Designing a minibinder against the ribonuclease VapC

The target was VapC, a ribonuclease from Rhizobiaceae, and the binder was a 65-residue helical miniprotein. The site was a surface of helices and loops where hydrophobic side chains lay among charged ones. Every structure, and every gain, loss or lack of change in binding, was a computational estimate and not a measurement.

Target sequence: MRFMLDTNIVSAIVRDPRGKVFERLAEVGEQNVFISIITHGEVWYGVKKNGSEELARKVAAVTRRFYVAPLNLPVDQRYADIRQALRQGKNIGPNDLWIAAHALVLDAVLVTNNESEFSRVPGLKIENWLR

Starting binder: MDEFVKKLNPKQLKLFKRFKKFYPRLSREFLNIYLDYLDEEDKEFIEEVWAKLDEFQKEKRKRNQ

Predicted complex (target, then binder):
């Protein structure tokens, strides 16, 4: 079973490695955990926007432990399907929609604290390691 | 190890139990990330715990060979 961490979960690790996230990471095995290239970009944008050298060092130390999955076909088709399916509801953030599609194509569990948004995505497996 | 744990004050026992949830399953790099968030006193204590756990694991392997 593979686990894809969203931006908020990666940021939580970097900001405050509380026991719950690290406990779950230890339980599932860090080799089974990875991130989307979308998440990697969002985390580094946060550093570029408001980060210190210390924050940059911490982000690098954490993210280098994870495989960064590229966006390949058919993530584009899954993205389009999800966007169409959810057109008549509360907007899902554009990057979150790509992350959901990415997790579905890779048959991964998405780890997020934004359960209300992602639970709307049909077939998406979700865990919340902050709860 | 049992005698070491029996001597811990309540704060130390909490830190020990929490660290045991990570060791040895997390890589040394992730364990160091966790330690960087501790104040110096707690970091020094957990470094001692880590060394003792490493020795315990090493002795356990010797007995099993």
């Amino acid at each position: 079973m593979r686990f894809m961490l969203d931006t908020n979960i990666v940021s939580a690790i970097v900001r405050d490695p509380r026991g719950k996230v690290f406990e779950r990471l230890a339980e599932v095995g860090e080799q089974n955990v990875f991130i989307s290239i979308i998440t990697h970009g969002e985390v580094w944008y946060g550093v570029k926007k408001n980060g210190s050298e210390e924050l940059a060092r911490k982000v690098a130390a954490v993210t280098r432990r994870f495989y960064v999955a590229p966006l390949n076909l058919p993530v584009d088709q899954r993205y389009a399907d999800i966007r169409q399916a959810l057109r008549q509801g509360k907007n899902i953030g554009p990057n979150d929609l790509w992350i959901a599609a990415h997790a579905l194509v890779l048959d991964a569990v998405l780890v997020t604290n934004n359960e209300s948004e992602f639970s709307r995505v049909p077939g998406l497996k979700i865990e919340n390691w902050l709860r | 190890m049992d005698e070491f744990v029996k001597k811990l004050n309540p704060k130390q026992l909490k830190l020990f139990k929490r660290f045991k949830k990570f060791y040895p399953r997390l890589s040394r790099e992730f364990l160091n990330i966790y330690l960087d968030y501790l104040d110096e006193e707690d970091k020094e204590f957990i470094e001692e715990v880590w060394a003792k756990l490493d020795e315990f694991q090493k002795e356990k392997r010797k007995r099993n060979q």

The target's Phe22, Leu25, Val62 and Phe66 formed a nonpolar patch, bordered by Glu23, Glu30 and Arg65. The binder faced it with its second and third helices and the loop between them. Each candidate was compared with the parent sequence, the best design found up to then.

The first candidate carried I33T, in the binder's third helix, where Ile33 had rested against the target's Ala61 and Val62. Once I33T was introduced, the binder became a weaker one in the prediction. No reliable complex emerged, so the new contacts were unknown. The smaller, more polar threonine may have covered this nonpolar spot less well.

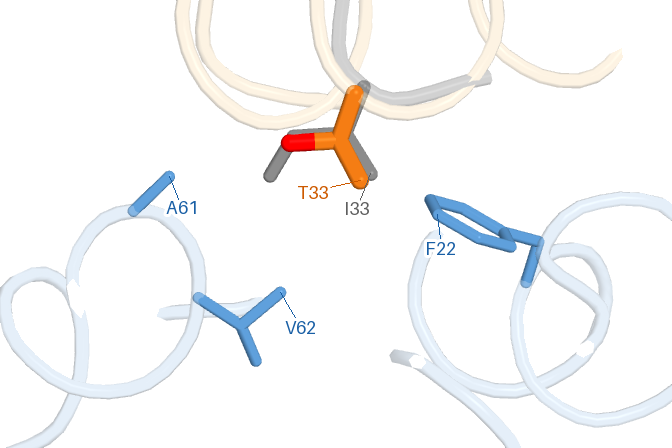
I33T near the target's Phe22, Ala61 and Val62, with the old side chain gray, the new one orange and target residues blue. Dashes in these pictures mark polar contacts in a single prediction; some don't hold up in repeat predictions, and the text doesn't count them.

The next candidate combined F30V and Y37K. The binder's Phe30 had touched the target's Phe22, Leu25, Glu30, Val62, Arg65 and Phe66, while Tyr37 had hydrogen-bonded to the backbone of target Val14 and lain along Arg15, Asp16 and Pro17. Applied to the parent sequence, the pair was predicted to disfavor binding. The binder could not be placed with confidence. Both substitutions removed aromatic surface, but neither could be blamed individually.

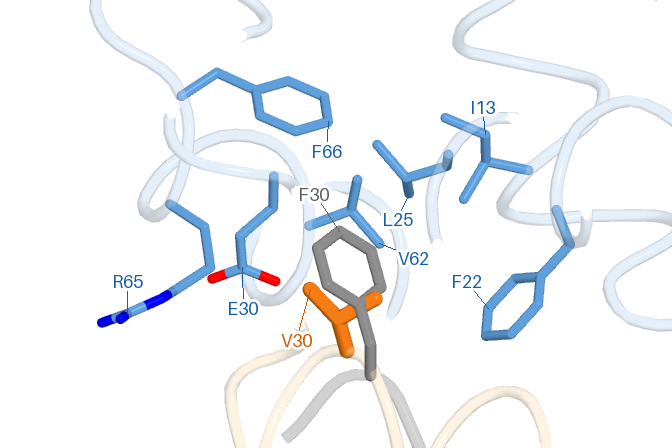
F30V with the target's Ile13, Phe22, Leu25, Glu30, Val62, Arg65 and Phe66.

K21I and F22E came together in the binder's second helix. Lys21 had formed a salt bridge with the target's Glu23, and binder Phe22 had contacted target Gly19, Phe22 and Glu23. When both were introduced, predicted binding declined. The arrangement of the complex became uncertain. Losing the salt bridge or placing an acid beside Glu23 could each have contributed.

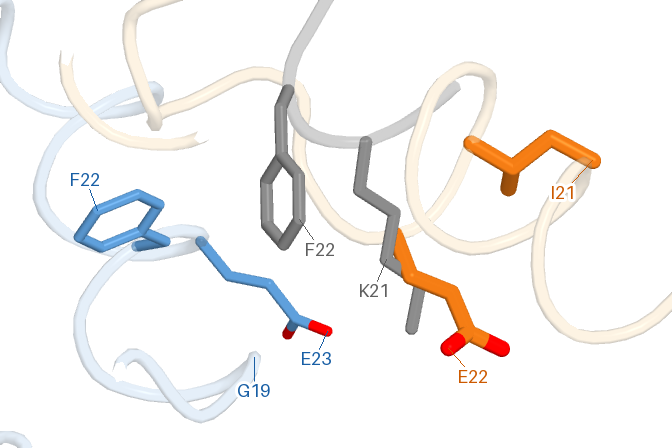
K21I and F22E laid onto the earlier pose, with the target's Gly19, Phe22 and Glu23.

F30D replaced the binder ring that spanned the target's nonpolar patch. After F30D, the computed affinity was far lower. No dependable binding mode remained. Aspartate would probably pay heavily to shed its water here, and would also sit near the target's negative Glu30.

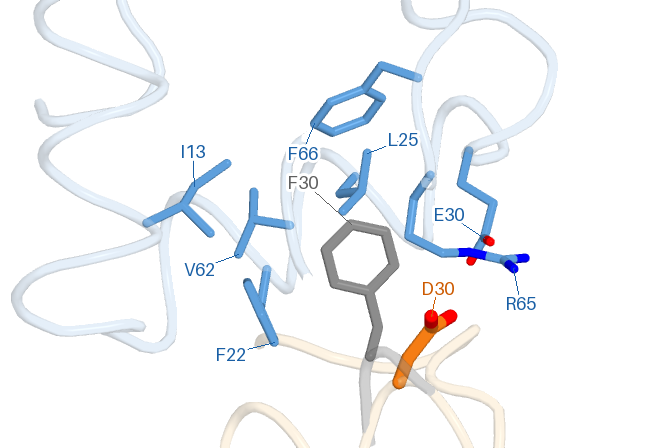
F30D laid onto the earlier pose, with the target's Ile13, Phe22, Leu25, Glu30, Val62, Arg65 and Phe66.

S27K altered the binder's connecting loop, where Ser27 had hydrogen-bonded to the target's Glu30 through both backbone and side chain. With S27K made, recognition of the target was expected to deteriorate sharply. The model settled on no convincing complex. Although lysine complements glutamate in charge, its long side chain probably could not reproduce serine's close hydrogen bonding.

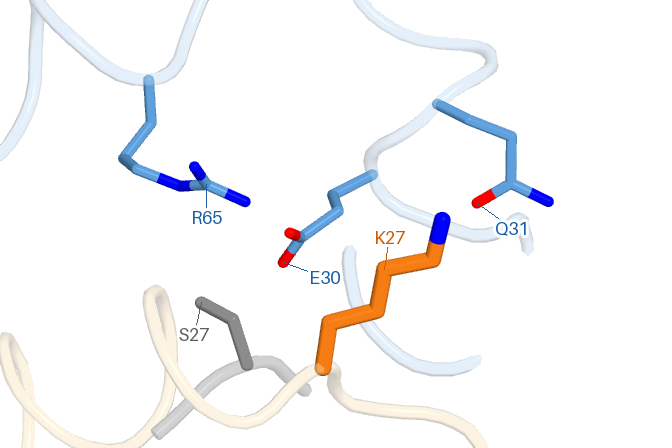
S27K with the target's Glu30, Gln31 and Arg65.

Another candidate paired K11D with Y37L. Lys11, in the binder's second helix, had no steady partner, and Tyr37 had lain along the target's Val14 to Pro17. Swapping in both left a stronger predicted binder. Asp11 formed a salt bridge with target Arg18, and Leu37 nestled against target Pro17, Phe22, Lys58 and Val62. The binder's Leu15, Ile33 and Leu38 also gained contacts, while its Leu26 lost target Phe22. Charge pairing and a better hydrophobic fit were both plausible causes and could not be separated. This candidate became the parent sequence.

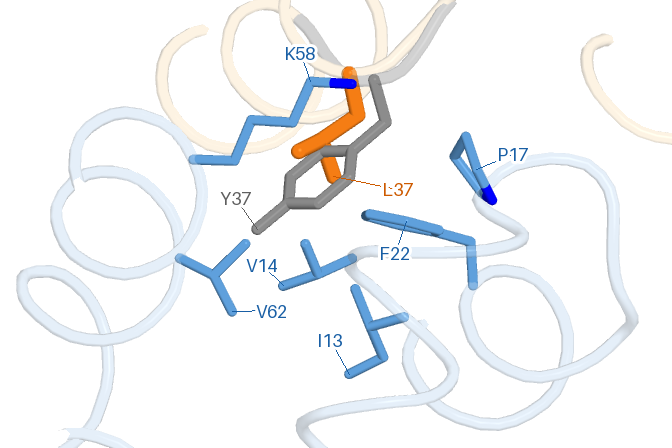
Y37L, with the old binder laid onto the new pose, near the target's Ile13, Val14, Pro17, Phe22, Lys58 and Val62.

R25Q changed a residue of the binder's second helix that had leaned on the target's Ala26. Once R25Q was introduced, the modelled binder was neither appreciably tighter nor weaker. Gln25 kept that contact, although binder Leu26 lost touch with target Leu25. Arginine's charge apparently mattered little beside an alanine. The parent sequence was retained.

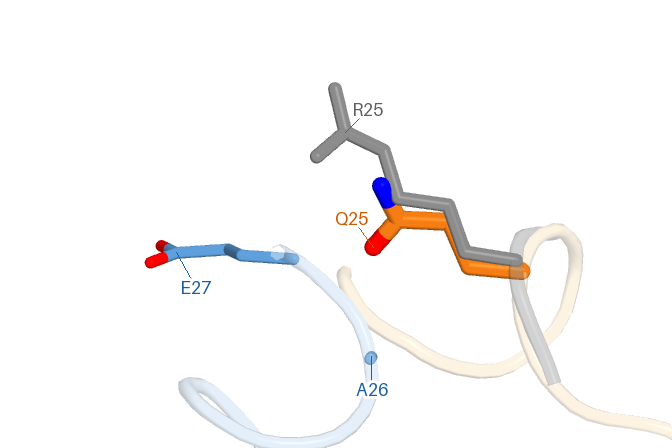
R25Q with the target's Ala26 and Glu27.

F30M came next, at the binder residue then touching the target's Phe22, Leu25, Glu30, Arg65 and Phe66. Applied to the parent sequence, F30M favored binding in the calculation. Met30 kept the same partners, and binder Ser27 gained a hydrogen bond to target Arg65. Other contacts shifted, and the salt bridge from binder Lys21 to target Glu23 was lost. Long, flexible and nonpolar, methionine may have fitted the patch more easily than a rigid ring. Met30 was carried forward.

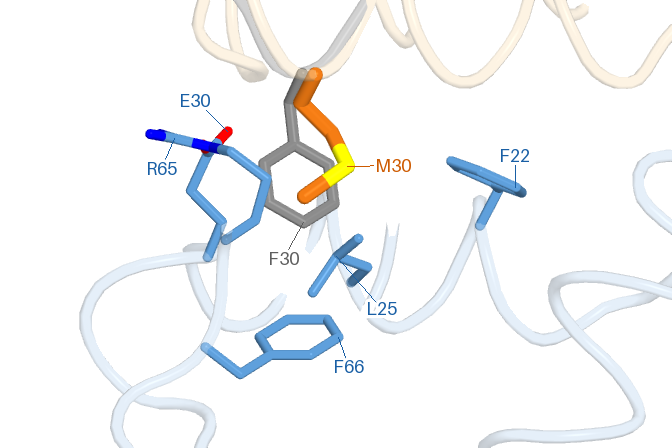
F30M with the target's Phe22, Leu25, Glu30, Arg65 and Phe66.

F22K replaced the binder's Phe22, which had sat against the target's Phe22 and Glu23. When F22K was introduced, predicted binding declined steeply. No trustworthy docked structure was obtained. Any attraction to Glu23 seemingly failed to offset putting a charge beside the target's aromatic ring.

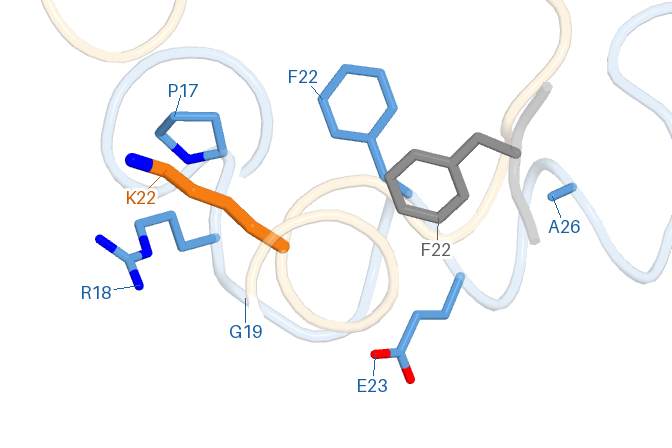
F22K laid onto the earlier pose, with the target's Pro17, Arg18, Gly19, Phe22, Glu23 and Ala26.

L15F enlarged a residue of the binder's second helix that had only grazed the target's Arg18. After L15F, the estimated affinity was lower. Phe15 found no steady partner. The binder's own Arg18 lost its contact with target Arg18, its hydrogen bond to the backbone of Gly19 and its salt bridge with Glu23, and binder Asp39 came close to the like-charged target Glu54. The ring may have shifted the helix, at a cost that new contacts from binder Leu37 and Leu38 did not repay.

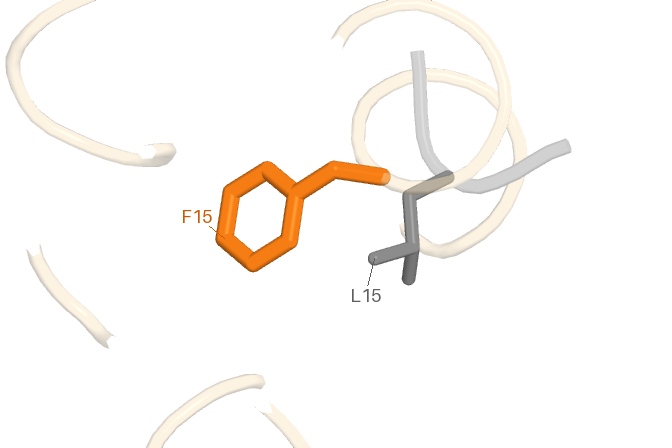
L15F, with the old binder laid onto the new pose and no target residue close enough to be drawn.

S27G removed the side chain of binder Ser27, which by then hydrogen-bonded to the target's Glu30 and Arg65. With S27G made, modelled recognition deteriorated greatly. The binder's placement was left unresolved. Glycine lacks the hydroxyl and may also have loosened the loop. Together with the lysine result, this suggested a need for a small hydrogen-bonding side chain.

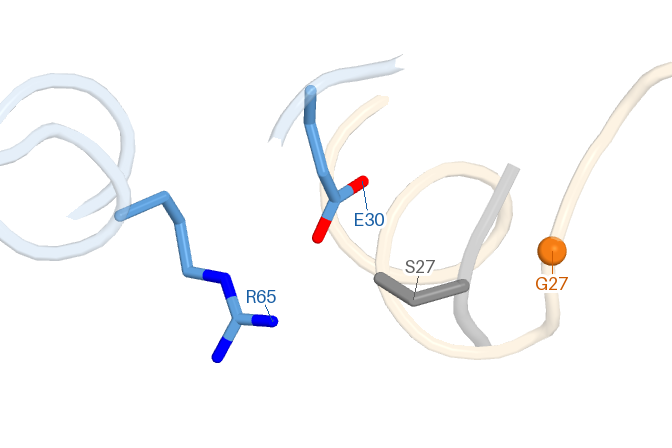
S27G with the target's Glu30 and Arg65.

L37R changed the binder leucine that lay among the target's Ile13, Val14, Pro17, Phe22 and Lys58. Swapping in L37R left a much weaker predicted binder. There was no credible complex to inspect. Arginine would probably bring a bulky positive group into a largely nonpolar recess, close to the target's positive Lys58.

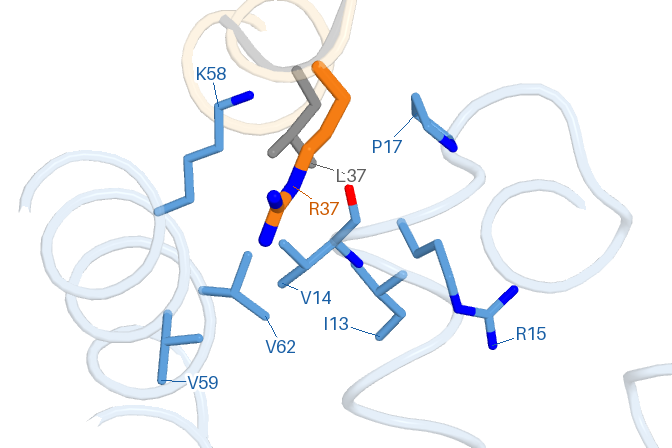
L37R laid onto the earlier pose, with the target's Ile13, Val14, Arg15, Pro17, Lys58, Val59 and Val62.

F22L returned to the binder ring beside the target's Phe22 and Glu23. Once F22L was introduced, the binder became tighter by computation. Leu22 kept both partners. The binder's Asp11 regained its salt bridge with target Arg18, binder Arg18 hydrogen-bonded to that residue's backbone, and Leu37 again reached target Val62. A smaller side chain that was still hydrophobic may have let the helices settle more closely. This became the parent sequence.

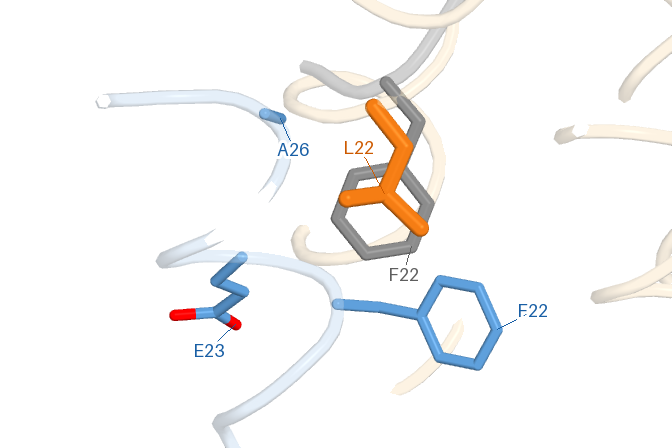
F22L with the target's Phe22, Glu23 and Ala26.

L37E put an acid where binder Leu37 had touched the target's Ile13, Pro17, Phe22, Lys58 and Val62. Applied to the parent sequence, L37E was predicted to disfavor binding strongly. Glu37 formed a salt bridge with Lys58 but otherwise touched only Pro17. Some neighbors gained contacts, yet binder Asp11 and Leu15 lost target Arg18, and Leu22 lost target Phe22. The new ion pair apparently could not replace the hydrophobic fit.

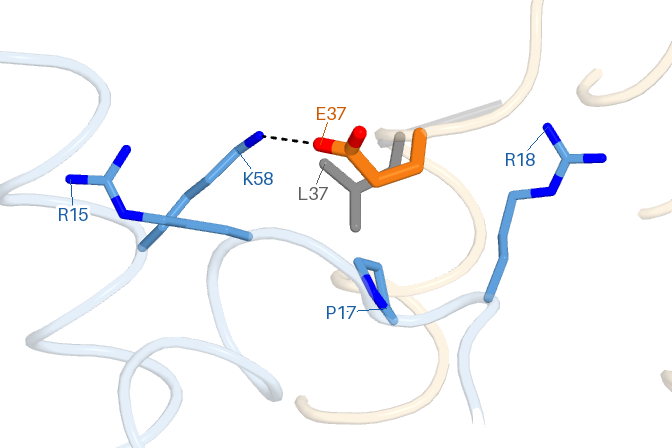
L37E, with the old binder laid onto the new pose, near the target's Arg15, Pro17, Arg18 and Lys58.

M30F restored the binder's original ring where Met30 had met the target's Phe22, Leu25, Glu30, Arg65 and Phe66. When M30F was introduced, computed binding declined markedly. Phe30 kept these partners except Phe22. The Asp11 salt bridge also disappeared, as did contacts from binder Arg18 to target Glu23 and from Leu38 to target Pro17. The rigid ring may have altered how the whole binder sat, in keeping with the earlier preference for methionine.

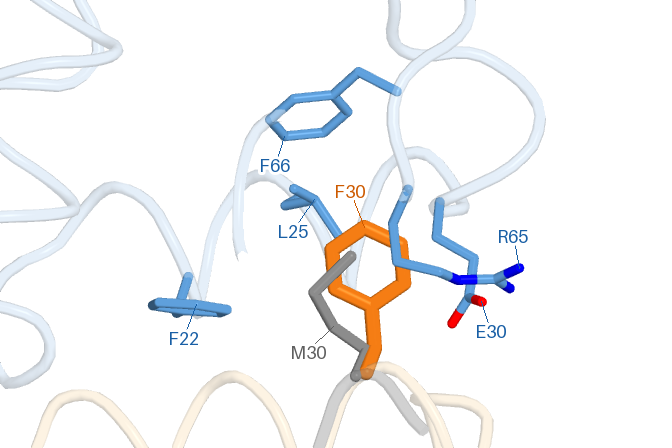
M30F with the target's Phe22, Leu25, Glu30, Arg65 and Phe66.

K21F and I33T were tried together. The binder's Lys21 now only brushed the target's Glu23, and Ile33 rested on target Arg65. After both substitutions, the predicted affinity was about the same. Phe21 spread over target Glu23, Ala26 and Glu27, Thr33 touched Val62 and Arg65, and the Asp11 salt bridge was lost. I33T alone had been unfavorable in the starting binder, so either Phe21 compensated or the revised interface tolerated threonine better. Neither substitution was kept.

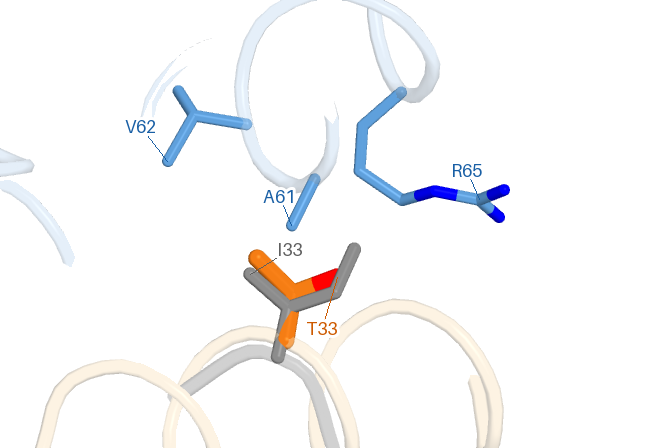
I33T with the target's Ala61, Val62 and Arg65.

L37F placed a ring where binder Leu37 had reached the target's Ile13, Pro17, Phe22, Lys58 and Val62. With L37F made, recognition was predicted to deteriorate. Phe37 lay along target Ile13, Val14, Arg15 and Pro17, much as the original tyrosine had, and missed Phe22, Lys58 and Val62. Binder Asp11 and Leu15 lost target Arg18. Shape, as well as hydrophobicity, appeared to matter in this recess.

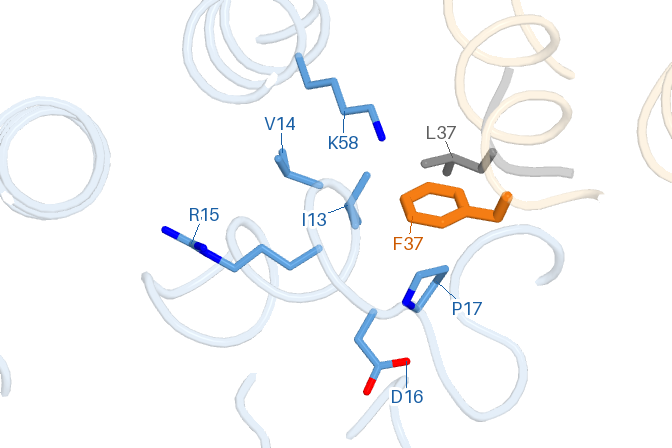
L37F, with the old binder laid onto the new pose, near the target's Ile13, Val14, Arg15, Asp16, Pro17 and Lys58.

L26H changed the binder's loop, where Leu26 had lain against the target's Leu25 and Ala26. Swapping in L26H left a far weaker binder in the model. Its position on the target could not be established. A polar imidazole probably suited these aliphatic neighbors poorly.

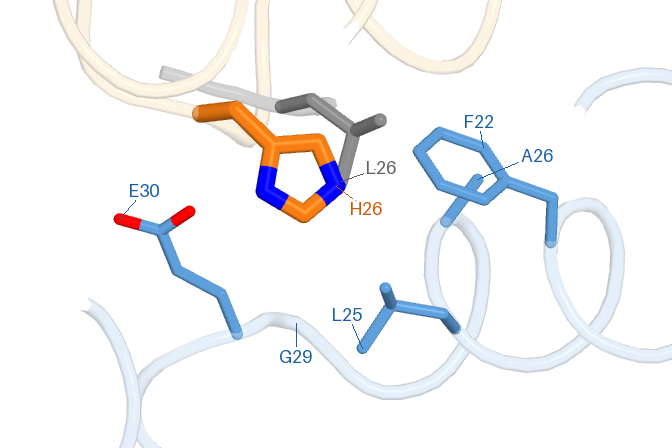
L26H with the target's Phe22, Leu25, Ala26, Gly29 and Glu30.

The best design overall carried K11D, F22L, F30M and Y37L. It was predicted to bind far better than the starting binder, with a confidently modelled interface.

Final binder: MDEFVKKLNPDQLKLFKRFKKLYPRLSREMLNIYLDLLDEEDKEFIEEVWAKLDEFQKEKRKRNQ

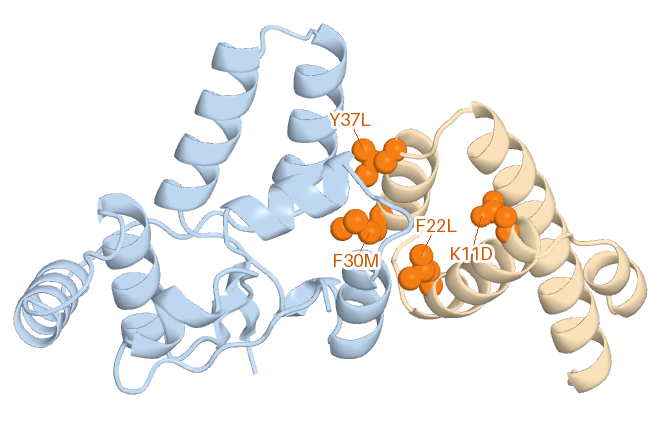
The final complex, with the target pale blue, the binder pale orange and side chains that differ from the start as orange spheres.

The predictions favored a nonaromatic hydrophobic core on the binder: leucine at 22 against the target's Phe22, leucine at 26 against Leu25 and Ala26, methionine at 30 across the patch that included Phe66, and leucine at 37 among Ile13, Pro17, Phe22 and Val62. They also favored serine at binder position 27, hydrogen-bonded to target Glu30. At the rim, the binder's Asp11 and Asp42 paired with target Arg18, and its Arg18 with target Glu23, although none of these was tested alone. Binder position 25 accepted glutamine, and threonine at 33 was tolerated in a later design alongside Phe21.

The predictions argued against charges at binder positions 22, 30 and 37, even with an opposite charge nearby. They likewise disfavored phenylalanine at those positions and at 15, histidine at 26, and lysine or glycine at 27.